# Reshaping a nanobody against a Lysinibacillus protein

The surface this nanobody covers on its target, Group-specific protein from Lysinibacillus, is made mostly of loops. It is rich in aspartate and glutamate, with aromatic rings scattered among the negative charges.

Target sequence: MDDEQNGYVSIWAGNFTSEEQLHTYLATVYKGEDETDEAFSQKLGKLILPDNQHRTCEEEFKALYDEFYNQFEYDFGLTFDEDFCEALFYEAASNQLKQLLCDEFSYSQQFKHQVLAKMGNELQKAYNAIILLYDMKYEGHIQSVSHEAFHIDFVCSIKLQEM

Starting nanobody: QVQLQESGGGLVQPGGSLRLSCAASGFPVGRHRMSWVRQAPGEGREWVSTIRHGDGSTYYADSVEGRFTIARDNVKNTLYLLMDSLKSDDTAVYYCARETIRRDRRDYGYWGQGTQVTVSS

Structure prediction before any mutation:
Amino acid sequence: MDDEQNGYVSIWAGNFTSEEQLHTYLATVYKGEDETDEAFSQKLGKLILPDNQHRTCEEEFKALYDEFYNQFEYDFGLTFDEDFCEALFYEAASNQLKQLLCDEFSYSQQFKHQVLAKMGNELQKAYNAIILLYDMKYEGHIQSVSHEAFHIDFVCSIKLQEM
Amino acid sequence: QVQLQESGGGLVQPGGSLRLSCAASGFPVGRHRMSWVRQAPGEGREWVSTIRHGDGSTYYADSVEGRFTIARDNVKNTLYLLMDSLKSDDTAVYYCARETIRRDRRDYGYWGQGTQVTVSS
Repeated sequence: MDDEQNGYVSIWAGNFTSEEQLHTYLATVYKGEDETDEAFSQKLGKLILPDNQHRTCEEEFKALYDEFYNQFEYDFGLTFDEDFCEALFYEAASNQLKQLLCDEFSYSQQFKHQVLAKMGNELQKAYNAIILLYDMKYEGHIQSVSHEAFHIDFVCSIKLQEM
Repeated sequence: QVQLQESGGGLVQPGGSLRLSCAASGFPVGRHRMSWVRQAPGEGREWVSTIRHGDGSTYYADSVEGRFTIARDNVKNTLYLLMDSLKSDDTAVYYCARETIRRDRRDYGYWGQGTQVTVSS
């Protein structure tokens, strides 16, 4: 009850043009201790895709970026700890969820069966990337985000099987 | 470079109180799941309390709930453990830890040197 989010994994699948783009998407950019708001905003413009059609109004955008920015957090309206995130980029896209949830993910044995039972193995789309957030149950309303160069879909949240 | 340094331990009588501090450097404490873990002589490590990234939701082991309070100060980049109603069973070295889930299981990636808490009559 106190730890409702504990013990969950939340899963996204996406298509990225490169592994570097996936890493940039998940990276948190911090404002320097002596950095002005204007300098920080310009730094974000160099790191984040310039044409984000899902951006909010300018005032809301400025209010959100006083200390740091993370595109994944912004897109899905969430916060995450990078130490509880795992992500993989695949050279070839696959619509086979069993292959995408590979054994390189730390706790795959504890959730993979449940995910496959819930979603089926054959997805409607082929994906070349998986993003996992551990100890987090995604309850946001945004299910998919599209950018010019990449696309991300929320798959599901599953409680980790106790071992 | 990530560093954690605990302080504030000491000798206290049963029923007493202490406040532990953990000065963090190299990362912002508010962006990470931070924990207190303790180790009594001759025993394994025991999880005590956690504060989550972001909104700062807090969690406690059953043995300390209602007596201990975890807190953080994002401006000073410092984690705290406020300990009240101390018992002899609370005697241990207390560590500040930054958690990670890397590899095959949940693990504590970064540790401080610890601060000794001794509760004796």

Every structure and binding outcome here is computed, not measured. Each design changes the best one so far, called the reference. Numbering runs sequentially along each chain rather than following an antibody scheme, and residues belong to the nanobody unless marked as the target's.

## 1. G30R and H53V

Gly30 in CDR1 has no steady partner, while His53 in CDR2 lies against target Thr79, Phe80 and Asp81, hydrogen-bonding to the backbone. Do G30R and H53V favour or disfavour binding?

They favour predicted binding, and this becomes the reference. Arg30 forms a salt bridge with target Glu67 and rests on target Phe68, while Val53 keeps the packing without the hydrogen bonds. The added charge pair plausibly helps, though neither change is tested alone.

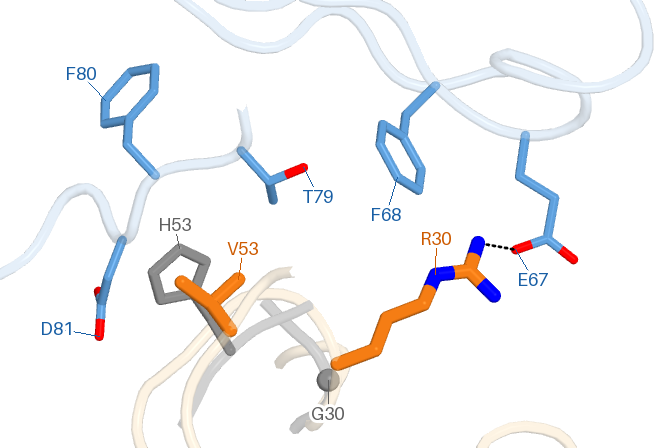
G30R and H53V, old side chains gray and new ones orange, with target Glu67, Phe68 and Thr79 to Asp81 in blue. These views use one predicted model apiece and draw its polar contacts as dashes; the text counts only contacts that most of the models share.

## 2. R31Y and H32K

In CDR1, Arg31 hydrogen-bonds to target Thr28, leans on target Phe68 and pairs with target Glu73. His32 hydrogen-bonds to target Asp81 and Asp83. Does the R31Y, H32K variant lose affinity?

Yes, predicted affinity falls sharply, and no reliable pose emerges. Tyrosine lacks arginine's charge, and lysine probably cannot copy histidine's bonding geometry.

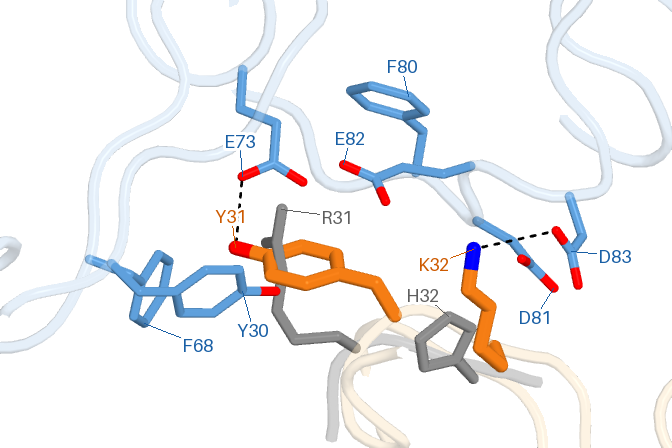
R31Y and H32K with target Phe68, Glu73, Asp81 and Asp83.

## 3. P28Y, R33T and I101P

Pro28 touches target Tyr30, and Arg33 meets target Asp81, Phe84 and Asp135. In CDR3, Ile101 sits against target Phe84, Tyr107 and Tyr134, sharing a backbone hydrogen bond with target Asp83. Do P28Y, R33T and I101P make a weaker binder?

No, a stronger one is predicted, and all three carry forward. Tyr28 covers target Tyr30, Thr33 keeps only the backbone bond to target Asp81, and Pro101, lacking an amide hydrogen, loses its bond but still meets target Phe84 and Tyr134. Tyr59 gains a hydrogen bond to target Asp3, so the benefit may be partly indirect.

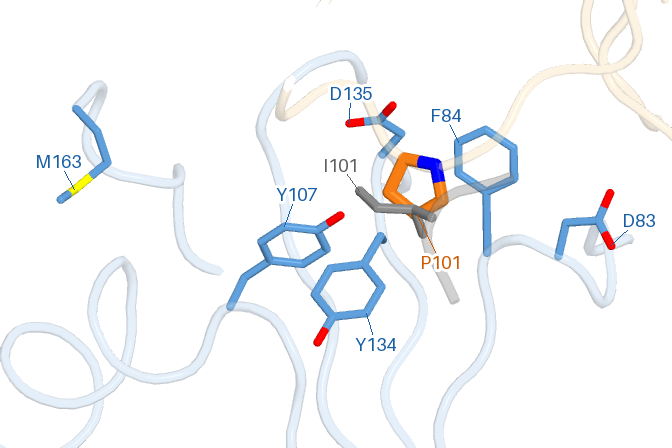
I101P with target Asp83, Phe84, Tyr107 and Tyr134.

## 4. R52H and R103K

Arg52 in CDR2 pairs with target Asp3, touches target Gln5 and bonds to the backbone of target Asp135. Arg103 in CDR3 grazes target Tyr107. Is complex formation favoured or disfavoured by R52H and R103K?

Disfavoured, in the prediction. Lys103 changes little, but His52 holds only target Asp135, and Tyr59 loses its hydrogen bond. Histidine is likely too short and too weakly charged to replace arginine.

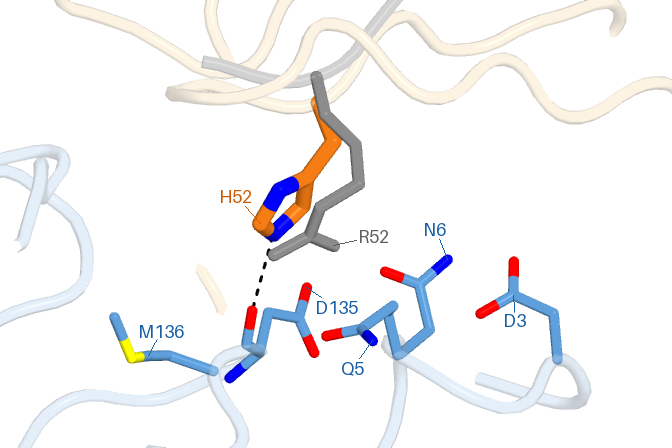
R52H with target Asp3, Gln5 and Asp135.

## 5. R30H, T33R and T100M

Arg30 pairs with target Glu67, Thr33 bonds to target Asp81, and Thr100 in CDR3 brushes target Phe84. Is binding lost with R30H, T33R and T100M?

Yes, modelled binding declines steeply. The nanobody docks differently, with Arg33 paired to target Asp83, Met100 on target Ser106 and Tyr107, and His30 disengaged. The new contacts apparently cannot repay those lost.

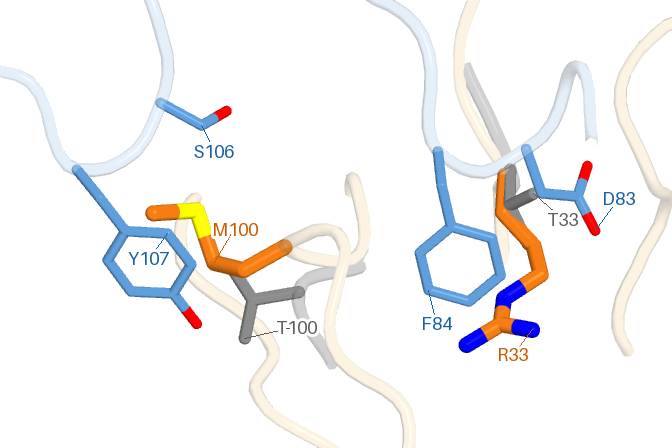
T33R and T100M with target Asp83, Ser106 and Tyr107, the old binder laid onto the new pose.

## 6. R31L and Y59R

Arg31 links target Thr28, Phe68 and Glu73, while Tyr59 in CDR2 lies along target Met1 to Asp3. Any binding penalty from R31L and Y59R?

Yes, a large predicted penalty, with no dependable pose. Leucine cannot make arginine's polar contacts, though losing the Tyr59 ring may also matter.

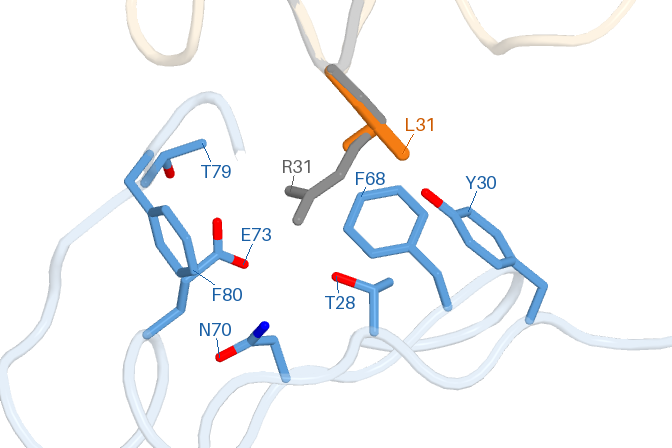
R31L laid onto the earlier pose, with target Thr28, Phe68 and Glu73.

## 7. Y28D and V53Y

Tyr28 rests on target Tyr30, and Val53 on target Phe80 and Asp81. Do Y28D and V53Y help or hinder binding?

They greatly hinder predicted binding. Tyr53 still packs, and Asp28 makes a backbone bond to target Tyr30, but its charge sits near target Glu67, and Arg30 leaves target Phe68. Repulsion between the acids is a likely contributor.

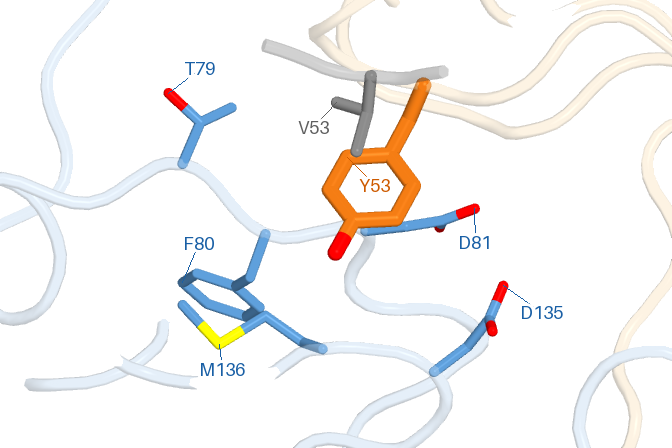
V53Y with target Thr79, Phe80 and Asp81.

## 8. T33N, G54D and T58N

Thr33 bonds to target Asp81, while Gly54 and Thr58 in CDR2 skim target Thr79 and Met1, respectively. Does the T33N, G54D, T58N variant lose affinity?

Yes, computed affinity drops. Asn33 keeps the backbone bond, but the pose shifts, breaking the Arg52 salt bridge and Tyr59 hydrogen bond to target Asp3. Asp54 may be unwelcome on so acidic a surface.

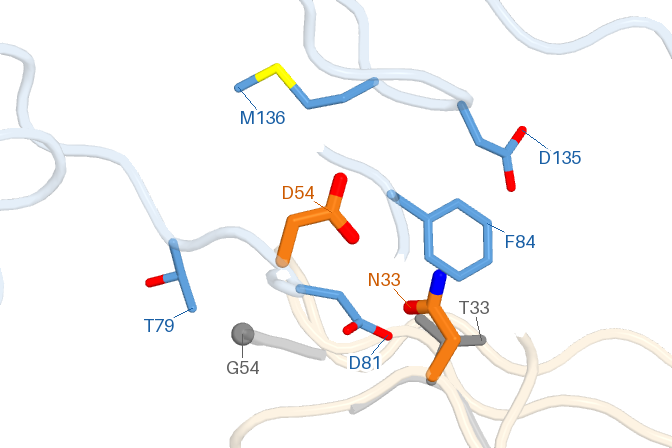
T33N and G54D with target Thr79, Asp81, Phe84 and Met136.

## 9. R31H, R52H and R102P

Arg31 and Arg52 pair with target Glu73 and Asp3, respectively, while Arg102 in CDR3 has no lasting contact. Do R31H, R52H and R102P weaken the binder?

Yes, it is predicted to be far weaker and cannot be placed with confidence. Removing both salt bridges is a plausible cause.

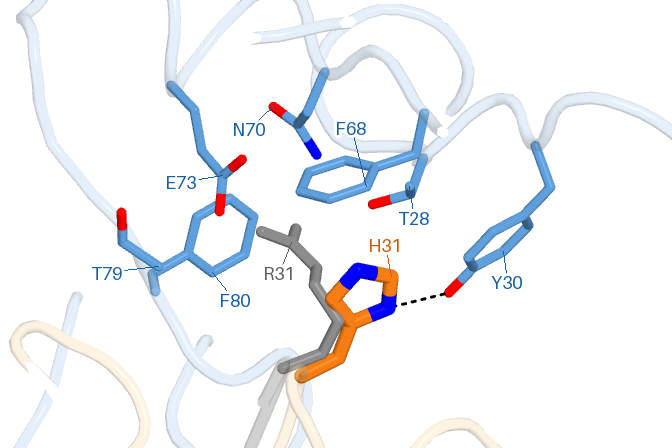
R31H with target Thr28, Phe68 and Glu73.

## 10. R52T, V53H and R103A

Arg52 spans target Asp3 and Asp135, Val53 meets target Phe80 and Asp81, and Arg103 grazes target Tyr107. Do R52T, V53H and R103A favour complex formation?

No, the model strongly disfavours it. His53 packs as valine did and Ala103 settles on target Tyr107, but Thr52 holds nothing steadily and Tyr59 loses its hydrogen bond. Arginine's reach again seems important.

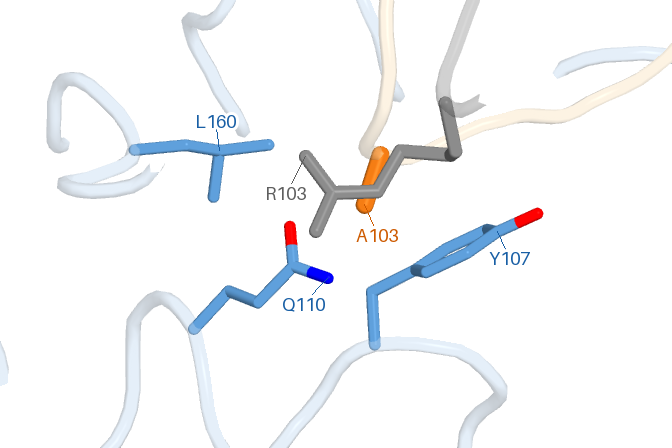
R103A with target Tyr107, Gln110 and Leu160, the old binder laid onto the new pose.

## 11. G54A, Y59N and R103E

Tyr59 covers the target's N-terminus, while Gly54 and Arg103 just reach target Thr79 and Tyr107. Is binding lost with G54A, Y59N and R103E?

Yes, predicted binding declines. Ala54 picks up target Met136 and Glu103 stays peripheral, but Asn59 detaches and Arg52 releases target Asp3 and Gln5. This suggests that Tyr59 and Arg52 hold that segment together.

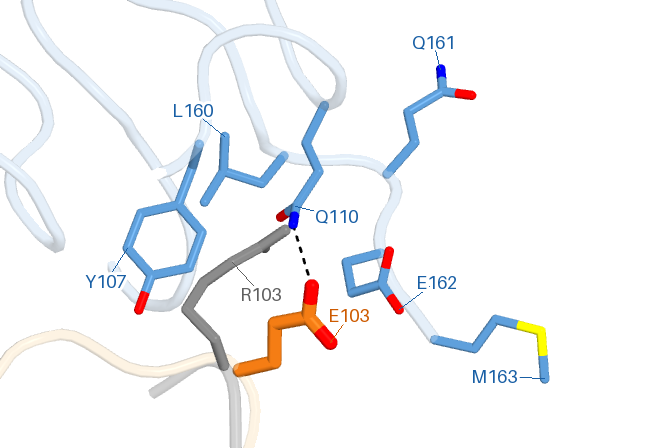
R103E with target Tyr107, Gln110 and Glu162.

## 12. G54R, R98D and R103Y

Arg98 in CDR3 forms salt bridges with target Glu82 and Asp83, whereas Gly54 and Arg103 make only glancing contact. Any penalty from G54R, R98D and R103Y?

Yes, a heavy one is computed, leaving no trustworthy pose. Asp98 would face acidic residues, making charge reversal the leading suspect.

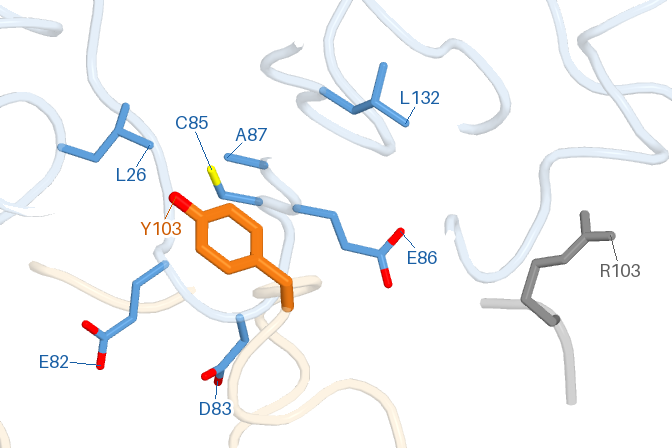
R103Y, the variant laid onto the earlier pose, with target Glu82, Asp83 and Glu86.

## 13. Y28K, H32T and R98T

Tyr28 touches target Tyr30, while His32 and Arg98 grip the acidic run from target Asp81 to Asp83. Do Y28K, H32T and R98T favour or disfavour binding?

They strongly disfavour predicted binding, and the pose becomes uncertain. Short, neutral threonines probably cannot satisfy those acids.

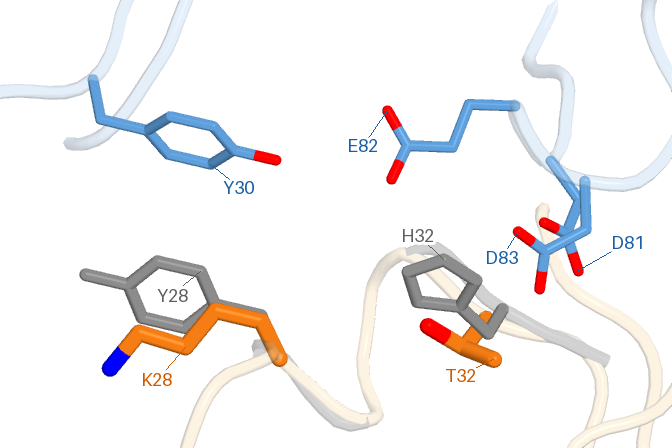
Y28K and H32T laid onto the earlier pose, with target Tyr30 and Asp81 to Asp83.

## 14. R30S, T33R and V53H

Arg30 engages target Glu67 and Phe68, while Thr33 and Val53 both contact target Asp81. Does the R30S, T33R, V53H variant lose affinity?

Yes, a loss is predicted. Arg33 and His53, both starting residues, bond to the backbones of target Asp135 and Thr79, but Ser30 finds no partner. The missing salt bridge may contribute, as may either reversion.

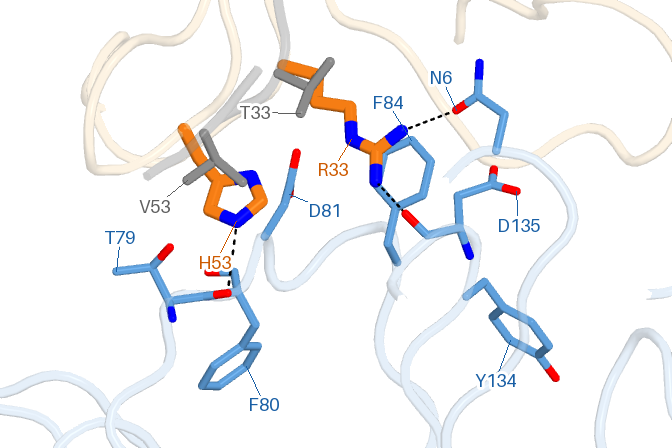
T33R and V53H with target Thr79, Asp81, Phe84 and Asp135.

## 15. R31G and R52K

Arg31 holds target Thr28, Phe68 and Glu73, and Arg52 holds target Asp3, Gln5 and Asp135. Do R31G and R52K make a weaker binder?

Yes, far weaker in the prediction, with no settled pose. Glycine removes a well-connected side chain, and lysine keeps the charge but offers fewer hydrogen bonds. Either could be costly.

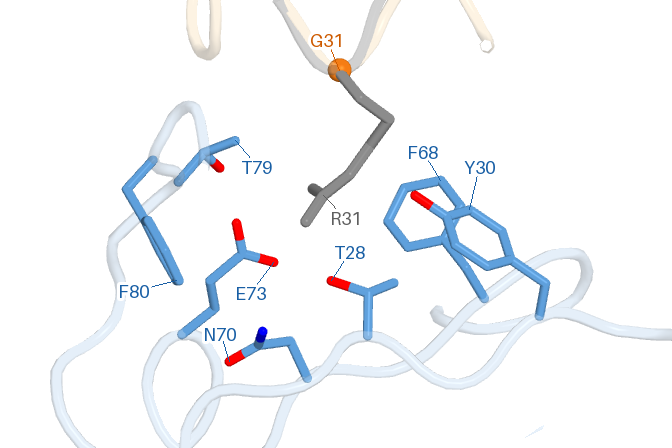
R31G laid onto the earlier pose, with target Thr28, Phe68 and Glu73.

## 16. R102G and R106H

Neither Arg102 nor Arg106 in CDR3 steadily touches the target. Is complex formation favoured or disfavoured by R102G and R106H?

Favoured, by prediction, and this becomes the reference. Gly102 only brushes target Tyr107, His106 stays free, and Arg98 loses its bridge to target Glu82. The contacts do not explain the gain.

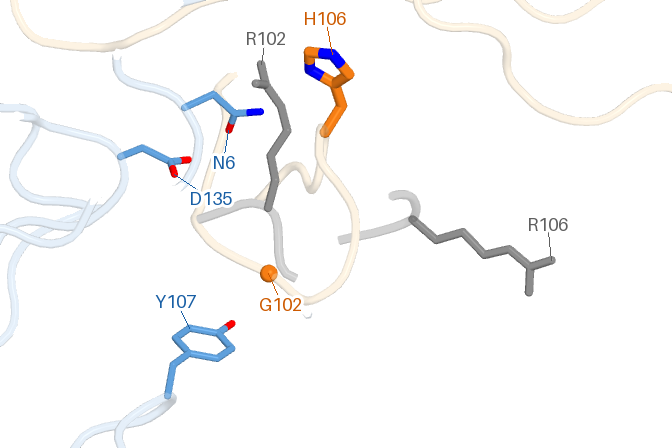
R102G and R106H with target Asn6, Tyr107 and Asp135.

## 17. Y28N and E99T

Tyr28 lies on target Tyr30, and Glu99 in CDR3 on target Phe84. Is binding lost with Y28N and E99T?

No, predicted binding is roughly preserved, and the reference stays. Asn28 hardly reaches target Tyr30, while Thr99 still meets target Phe84, suggesting some latitude at both positions.

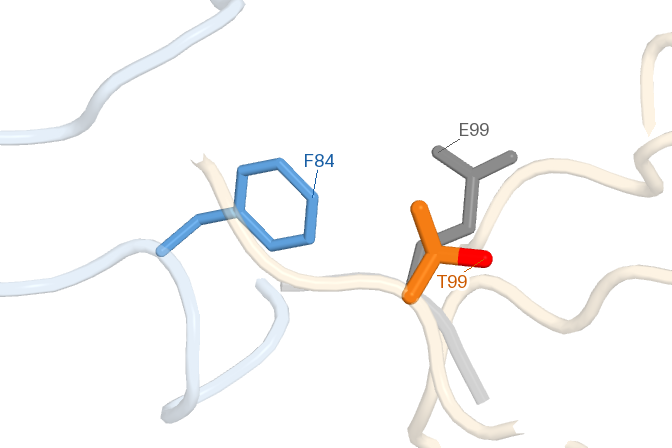
E99T with target Phe84.

## What this target wants

Design 16 is the best overall and is predicted to bind far better than the start, with a confidently modelled interface. It carries P28Y, G30R, R33T, H53V, I101P, R102G and R106H.

Final sequence: QVQLQESGGGLVQPGGSLRLSCAASGFYVRRHTMSWVRQAPGEGREWVSTIRVGDGSTYYADSVEGRFTIARDNVKNTLYLLMDSLKSDDTAVYYCARETPGRDRHDYGYWGQGTQVTVSS

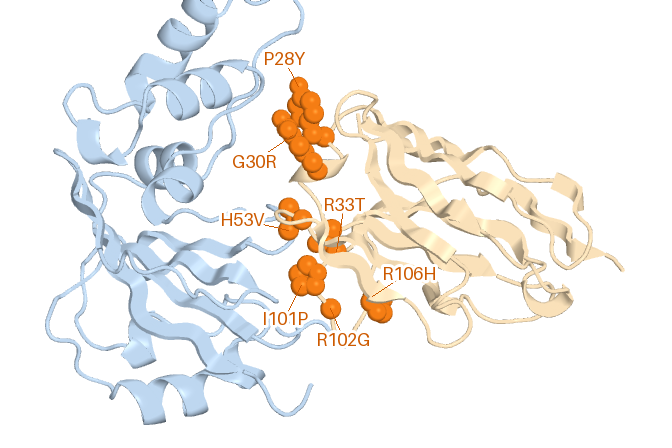
The final complex, target pale blue and binder pale orange, with side chains that differ from the start as orange spheres.

The predictions favour arginine where it meets an acid: positions 30, 31, 52 and 98 face target Glu67, Glu73, Asp3 and Asp83, respectively. They also favour hydrogen-bonding rings, with His32 at target Asp81 and Tyr59 at target Asp3. Every design replacing one of these residues fares worse, although grouped changes leave their individual shares uncertain. The unpaired arginines at 102 and 106 appear dispensable.

Compact residues suit the spaces between: Thr33 bonding through its backbone, Val53 against target Phe80, and Pro101 among target Phe84, Tyr107 and Tyr134. The predictions argue against shortening the paired arginines, removing the ring at 59, or adding acids at 28, 98 and possibly 54.